Side-chain replacements in a minibinder against a MOSC domain protein

The target is a MOSC domain-containing protein from Intrasporangiaceae.

Target sequence: MSAELPPHVTEIRIYPVKGEPGQVLEDVEVEAGGLAGDRRKKAALHLVSVEEDVATHPRANLVVATPTALLEASVGQRLRIGGAEVFVTGKPSGCPGVYADVVAPGSLRVGDVLLAVGAGETAAPTA

Starting binder, the first reference: MLSKDDLKEAKAALMNVAFFISGLPGKAIKEFYEEMNEIFAEEWSDEIVREAYSAIRRFVEEFPQYRKNLEPELETYERLIKKLQ

Folding the sequences together gives this model.
């Protein structure tokens, strides 16, 4: 990982079956209820920093190269990640990372950057 | 006086600055990152928008090689600061 890259997705995981190993993907469609192929849960998405992923390897959907504190500071923010937009809803109890709901569906790929989106701004769909 | 939407836009812009500089090496840059994190924790108001703008301006003055990377955020803040005239 380059120290000069903006925060970006380093790994995408889905967990189709409860209690079983997940799958690592290079790209995925983000649907209204979560990642395509992922089991539907109360939280649509679970994001974790690389630092916390290395330490605990939670069953998270997106591993993000960002400081843990900055990811946690994004609670309450809308983020554009590749072609999708999410709203960071909170920090899970008992595990690292943050949960998010899907605001706008779209394609997501390893390497996609995270950007905060201001009020009233609508992210243009990516091609 | 900035609207609620203006304040949200300012907060998102500062978060994008913090996103960008968090990946950069250097003790002085890390100090700016820590300052911006403290600003995030404030209750956002016209005064906090001015404080955030000051922090961004000081960063690009010290590190002019990154000015182009942060131009969208600077433009957002300059527009919002004009509303406070």
């Amino acid at each position: 990982m380059s120290a000069e890259l903006p925060p970006h997705v380093t790994e995408i995981r889905i967990y189709p079956v409860k209690g079983e190993p997940g799958q690592v993907l290079e790209d995925v469609e983000v649907e209204a209820g979560g990642l395509a192929g992922d089991r539907r849960k109360k939280a649509a998405l679970h994001l974790v920093s690389v630092e916390e992923d290395v330490a605990t390897h939670p069953r998270a959907n997106l591993v993000v190269a960002t400081p843990t504190a900055l990811l946690e500071a994004s609670v309450g923010q809308r983020l554009r990640i590749g072609g999708a937009e999410v709203f960071v809803t909170g920090k899970p109890s008992g595990c690292p990372g943050v949960y998010a709901d899907v605001v706008a569906p779209g394609s997501l790929r390893v390497g996609d950057v995270l950007l905060a989106v201001g009020a009233g701004e609508t992210a243009a769909p990516t091609a | 006086m900035l609207s609620k939407d203006d304040l949200k836009e300012a907060k998102a812009a500062l978060m994008n600055v913090a996103f960008f500089i968090s990946g950069l090496p250097g003790k002085a840059i890390k100090e700016f990152y820590e300052e911006m994190n403290e600003i995030f924790a404030e209750e956002w108001s016209d005064e906090i928008v001015r404080e955030a703008y000051s922090a961004i301006r000081r960063f690009v003055e010290e590190f002019p090689q990154y000015r182009k990377n942060l131009e969208p955020e600077l433009e957002t803040y300059e527009r919002l600061i004009k509303k406070l005239q």

None of these binders has been made or tested; all structures and binding effects are computed predictions.

Should the binder mutant with Ala12 to Val and Phe19 to Thr bind worse than the reference? Yes, it is predicted to bind far worse, with no reliable placement on the target. In the binder's first helix, Ala12 rests against target Ala116 and Val117, and Phe19 sits among target Pro7, Leu70, Leu79, Leu114 and Leu115. Small, polar threonine probably suits that greasy patch poorly, though either replacement could be responsible.

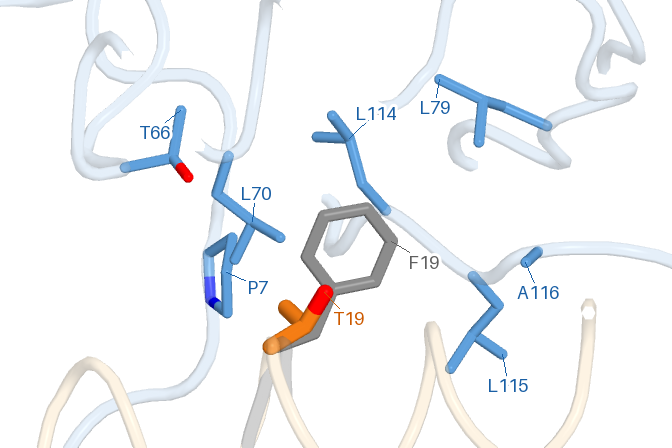
Phe19 (gray) to Thr (orange), overlaid on the reference pose, with target residues including Leu70 and Leu114 in blue. The close-ups each come from a single predicted structure, whose polar contacts are dashed; only those that persist from model to model count as bonds in the text.

Is binding preserved with Asn16 to Val and Phe20 to Val? No, predicted binding falls sharply, and the pose becomes uncertain. Binder Asn16 lies against target Leu115 and Ala116 and hydrogen-bonds to the latter's backbone, which valine's side chain cannot do. Binder Phe20 only grazes target Pro7, making position 16 the likelier cause.

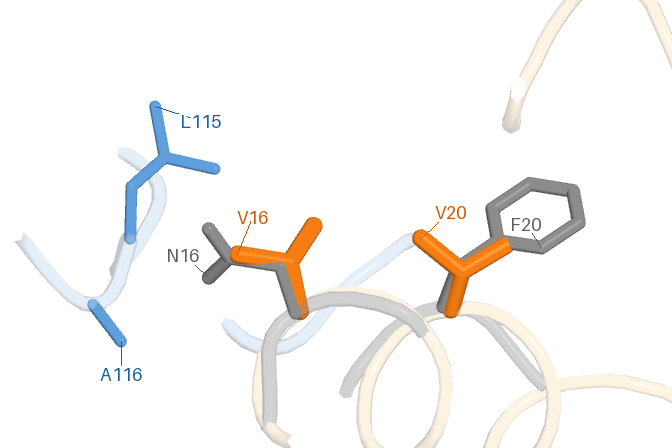
Asn16 to Val and Phe20 to Val, overlaid on the reference pose, with target Leu115 and Ala116.

Would you agree that Ala12 to Ile with Phe19 to Ile makes a better binder? The prediction disagrees: binding is far worse, with no dependable pose. Isoleucine keeps position 19 hydrophobic but may not reach the target leucines as the ring does, and at position 12 it may crowd target Ala116 and Val117.

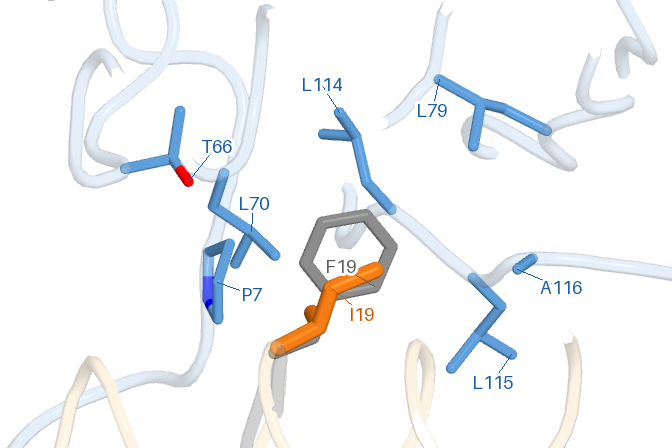
Phe19 to Ile, with target Pro7, Leu70, Leu79 and Leu114.

Should we expect weaker binding from Phe19 to Gly with Leu24 to Glu? Yes, it should be much weaker, and no convincing complex forms. Glycine leaves no side chain to cover the target's leucine patch. Binder Leu24, in a loop, touches target Glu4, so glutamate there may add charge repulsion.

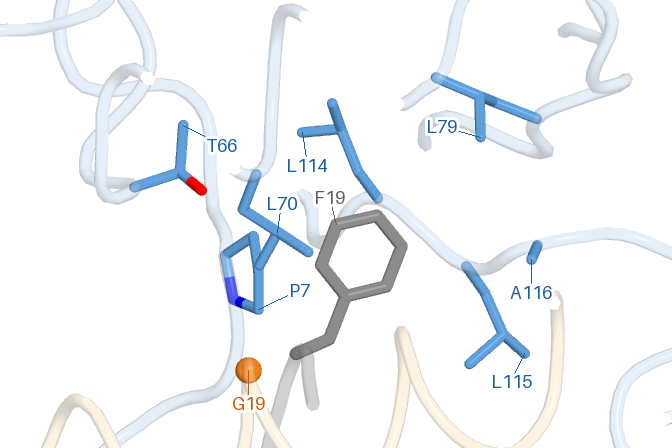
Phe19 to Gly, with target Leu70, Leu79, Leu114 and Leu115.

Does binding survive Asn16 to Tyr with Tyr33 to Trp? No, it is predicted to drop steeply, leaving the binder's position unclear. Tyr33, on the binder's second helix, leans on target Pro67 and Leu70. Both replacements add bulk, and the first removes the amide that bonds to target Ala116, but their effects cannot be separated.

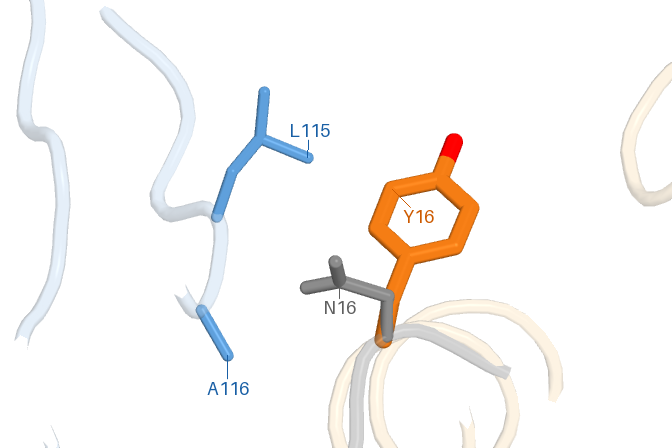
Asn16 to Tyr, overlaid on the reference pose, with target Leu115 and Ala116.

Is it fair to claim that Lys11 to Gln with Phe19 to Val beats the reference? No, it should bind far worse, and it finds no settled pose. Binder Lys11 merely brushes target Gln77, so suspicion falls on valine, which is probably too short for the hydrophobic patch.

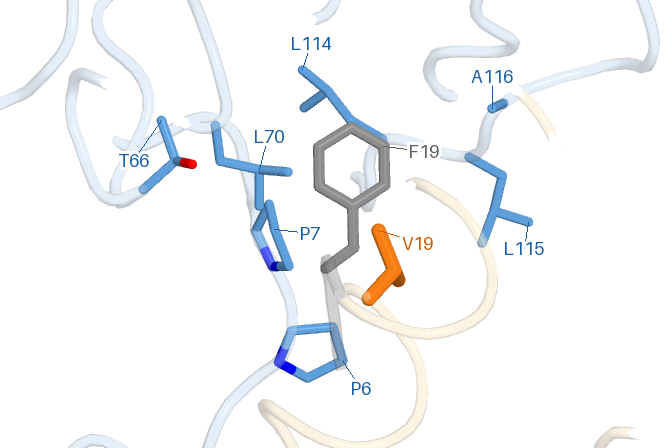
Phe19 to Val, with target Pro7, Leu70, Leu114 and Leu115.

Should Lys8 to Ser with Glu42 to Gln bind worse than the reference? No, it is predicted to bind better, and it becomes the reference. Lys8, in the binder's first helix, simply touches target Ala119, whereas serine hydrogen-bonds to that residue's backbone. This bond plausibly explains the gain, since binder loop position 42 makes no lasting contact before or after, but neither replacement is tried alone.

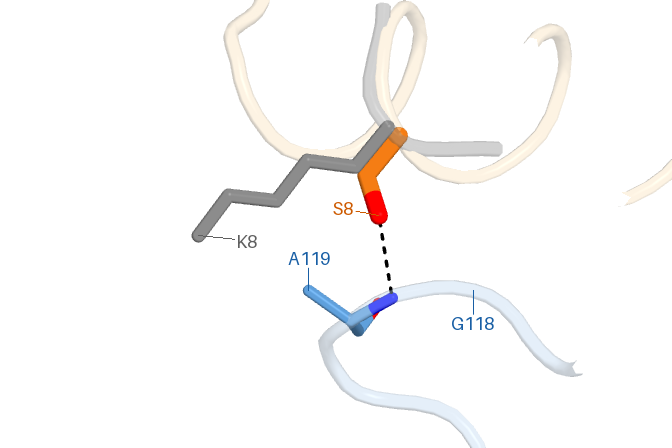
Lys8 to Ser, with target Gly118 and Ala119.

Is binding maintained with Asn16 to Ile and Ala18 to Trp? No, computed binding is greatly reduced, and the pose is unreliable. Isoleucine cannot supply asparagine's hydrogen bond to target Ala116. Tryptophan also puts a large ring where binder Ala18 meets target Leu70, so this mutant leaves the cause open.

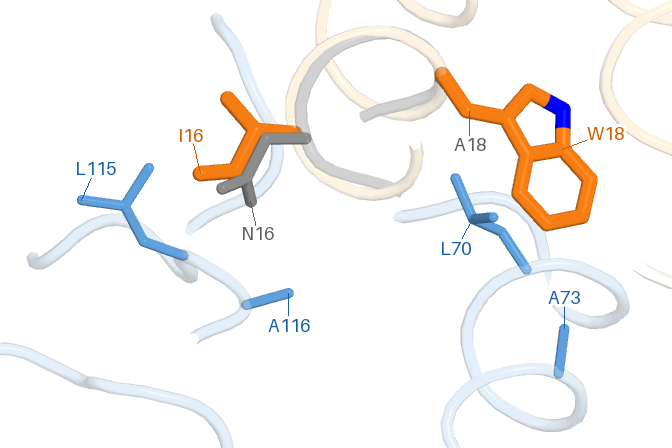
Asn16 to Ile and Ala18 to Trp, overlaid on the reference pose, with target Leu70, Ala73, Leu115 and Ala116.

Would you agree that Ala12 to Gly alone improves the binder? The prediction says otherwise: far worse binding, without a clear pose. Glycine removes the methyl group that meets target Ala116 and Val117, and it tends to loosen helices. Either effect could account for the loss.

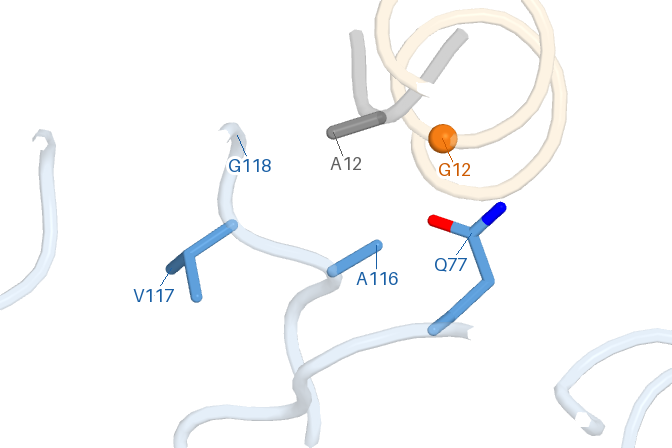
Ala12 to Gly, with target Gln77, Ala116, Val117 and Gly118.

Should Phe19 to Trp weaken binding? No, predicted binding improves, and this mutant is the new reference. Tryptophan keeps the contacts with target Pro7, Leu70, Leu79 and Leu114, reaches Leu115, and hydrogen-bonds to target Thr66. Its broad ring and NH group appear to suit a greasy patch with a polar rim.

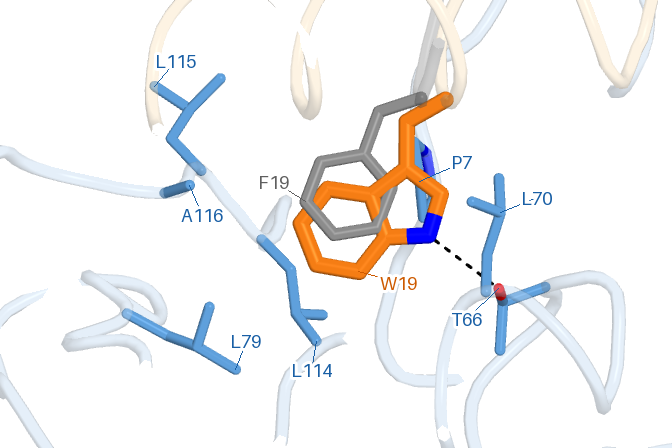
Phe19 to Trp, with target Thr66, Leu70, Leu114 and Leu115.

Is binding preserved with Trp19 to Ile? No, it is expected to be far weaker, and the binder has no trustworthy placement. Isoleucine offers neither a flat ring for the target leucines nor a donor for target Thr66. As the only replacement, it suggests that being hydrophobic is not enough here.

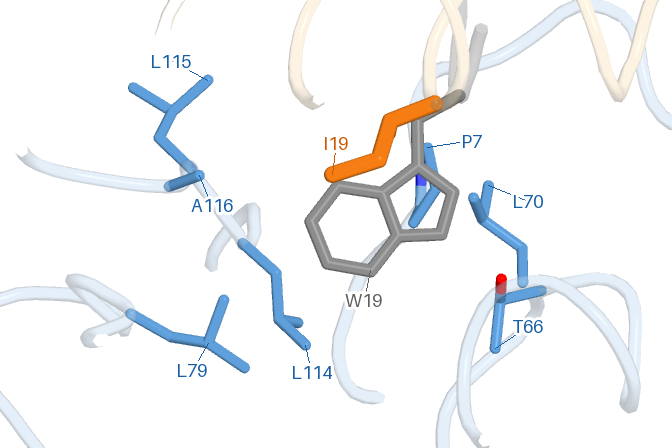
Trp19 to Ile, with target Pro7, Thr66, Leu70 and Leu79.

Can we claim that Asn16 to Phe gives a better binder? No, modelled binding is far worse, with the pose in doubt. Although target Leu115 and Ala116 are hydrophobic, the binder seems to need a compact polar group here to meet the backbone. Phenylalanine is bulkier and cannot make that hydrogen bond.

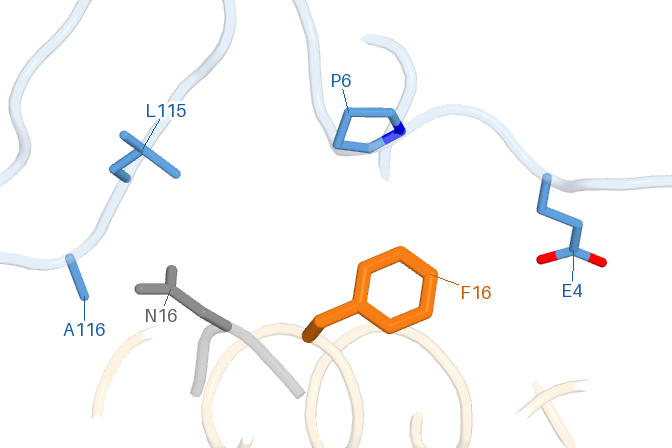
Asn16 to Phe, with target Glu4, Pro6, Leu115 and Ala116.

Should Glu9 to Gln with Asn37 to Met fall behind the reference? No, it is predicted to bind better, and both replacements are kept. Binder Glu9 sits near the like-charged target Glu121; neutral glutamine lies against target Gly118 and Glu121 and hydrogen-bonds to the Ala119 backbone. On the second helix, methionine settles onto target Leu70, which asparagine hardly reaches. Binder Asp5 also gains contact with target Ala119. Either replacement, or both, could supply the benefit.

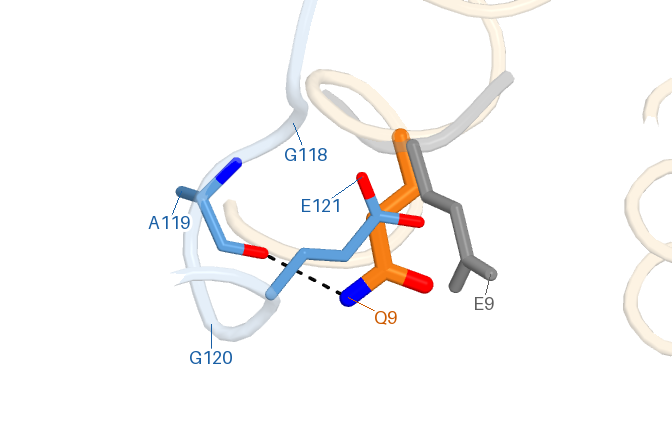
Glu9 to Gln, with target Gly118, Ala119, Gly120 and Glu121.

Does binding hold up with Trp19 to Phe? Yes, predicted binding is essentially preserved, and the reference keeps tryptophan. Phenylalanine gives up target Leu115 and the bond to Thr66, and binder Tyr33 loses target Leu70, yet the ring still covers most of the patch. The contacts do not explain why tryptophan's earlier advantage fades.

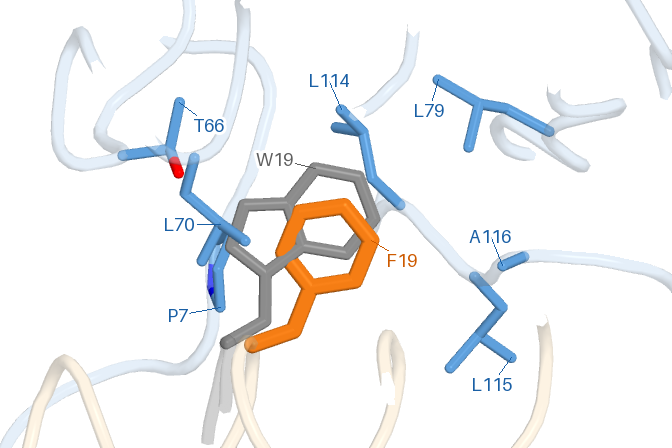
Trp19 to Phe, with target Thr66, Leu70, Leu114 and Leu115.

Would you agree that Met15 to Arg with Asn16 to Arg is an improvement? The prediction disagrees, giving far worse binding and no well-defined complex. Binder Met15 spans target Leu70, Ala73, Ser74, Gln77 and Ala116. Adjacent positive charges are probably hard to bury on this uncharged surface, and the amide that bonds to target Ala116 is gone too.

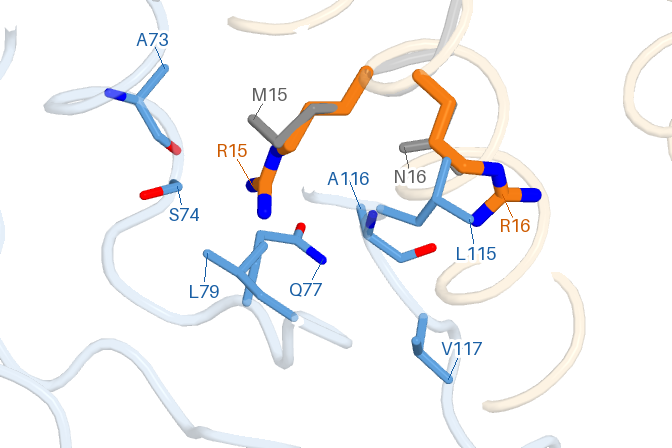
Met15 to Arg and Asn16 to Arg, overlaid on the reference pose, with target Ala73, Gln77 and Ala116.

Should Asp5 to Gln with Ala18 to Trp bind worse? No, it is expected to bind about the same, so the reference stays. Glutamine extends from target Ala119 to Gly120, and tryptophan from target Leu70 to Ala73. Perhaps offsetting this, binder Met15 loses target Gln77 and binder Met37 loses target Leu70. Tolerance of Trp18 here points to Asn16 to Ile as the trouble in their earlier pairing.

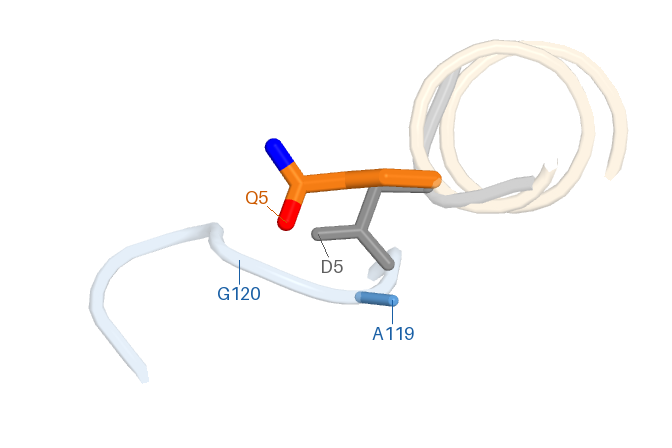
Asp5 to Gln, with target Ala119 and Gly120.

Is binding preserved with Ala18 to Ile and Trp19 to Phe? It is preserved and improved in the prediction, and this mutant becomes the reference. Isoleucine touches target Leu70, as alanine does. Phenylalanine holds the hydrophobic patch without the bond to target Thr66, while binder Tyr33 loses target Leu70. Since Trp19 to Phe alone is about neutral, isoleucine likely brings the gain, perhaps by covering that leucine more fully.

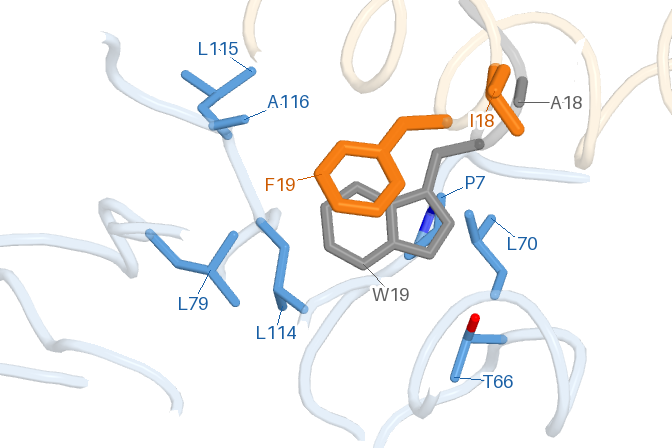
Trp19 to Phe and Ala18 to Ile, with target Pro7, Thr66, Leu70 and Leu114.

Is it fair to call Ala12 to Leu with Ser22 to Phe a better binder? No, it is predicted to bind far worse. Leucine still meets target Ala116 and Val117, position 22 spreads from target Pro67 to Pro7, Thr66 and Leu70, and binder Phe19 gains target Ala116. However, binder Asp5 and Ser8 both lose target Ala119, serine's hydrogen bond included. The added bulk may lever the start of the helix away.

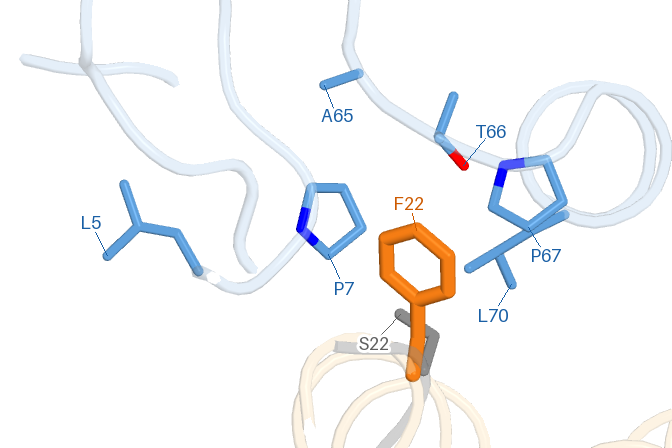
Ser22 to Phe, with target Pro7, Thr66, Pro67 and Leu70.

Should Pro25 to Ile with Met37 to Gln bind worse than the reference? Yes, predicted binding is worse, and neither is kept. Binder Met37 rests on target Ala69 and Leu70, whereas polar glutamine only skims Leu70, and binder Phe40 loses target Ala73. Poorer packing is the likely cause, although binder position 25, without lasting target contact either way, could matter through loop shape.

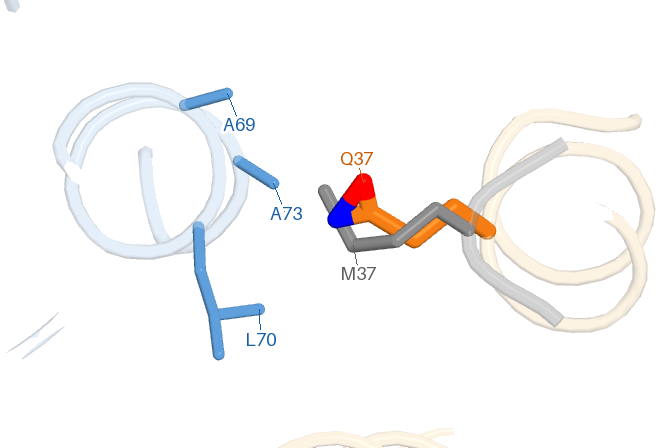
Met37 to Gln, with target Ala69, Leu70 and Ala73.

The best design overall carries Lys8 to Ser, Glu9 to Gln, Ala18 to Ile, Asn37 to Met and Glu42 to Gln. It is predicted to bind far better than the start, with a confidently modelled interface.

Its sequence: MLSKDDLSQAKAALMNVIFFISGLPGKAIKEFYEEMMEIFAQEWSDEIVREAYSAIRRFVEEFPQYRKNLEPELETYERLIKKLQ

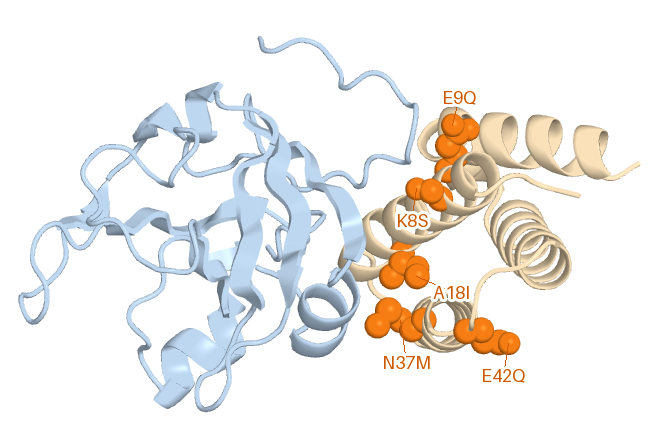
The final complex, with the target pale blue, the binder pale orange and side chains that differ from the start as orange spheres.

Against this target, the predictions favor an interface carried by the binder's first helix. Position 19 needs an aromatic ring, phenylalanine or tryptophan, for the target's leucine patch. Position 16 favors asparagine, bonded to the backbone of target Ala116, and position 12 favors alanine. Binder Met15 makes broad contact beside them, though it is never varied alone.

Around that core, the favored designs place neutral hydrogen-bonding side chains, Ser8 and Gln9, against the backbone of target Ala119, and hydrophobic ones, Ile18 and Met37, against target Leu70. This support comes from paired replacements.

The predictions argue against losing the ring at 19, replacing Asn16, or putting glycine at 12. Less certainly, they disfavor extra bulk at 12 and 22, a polar residue at 37, and negative charge near target Glu121.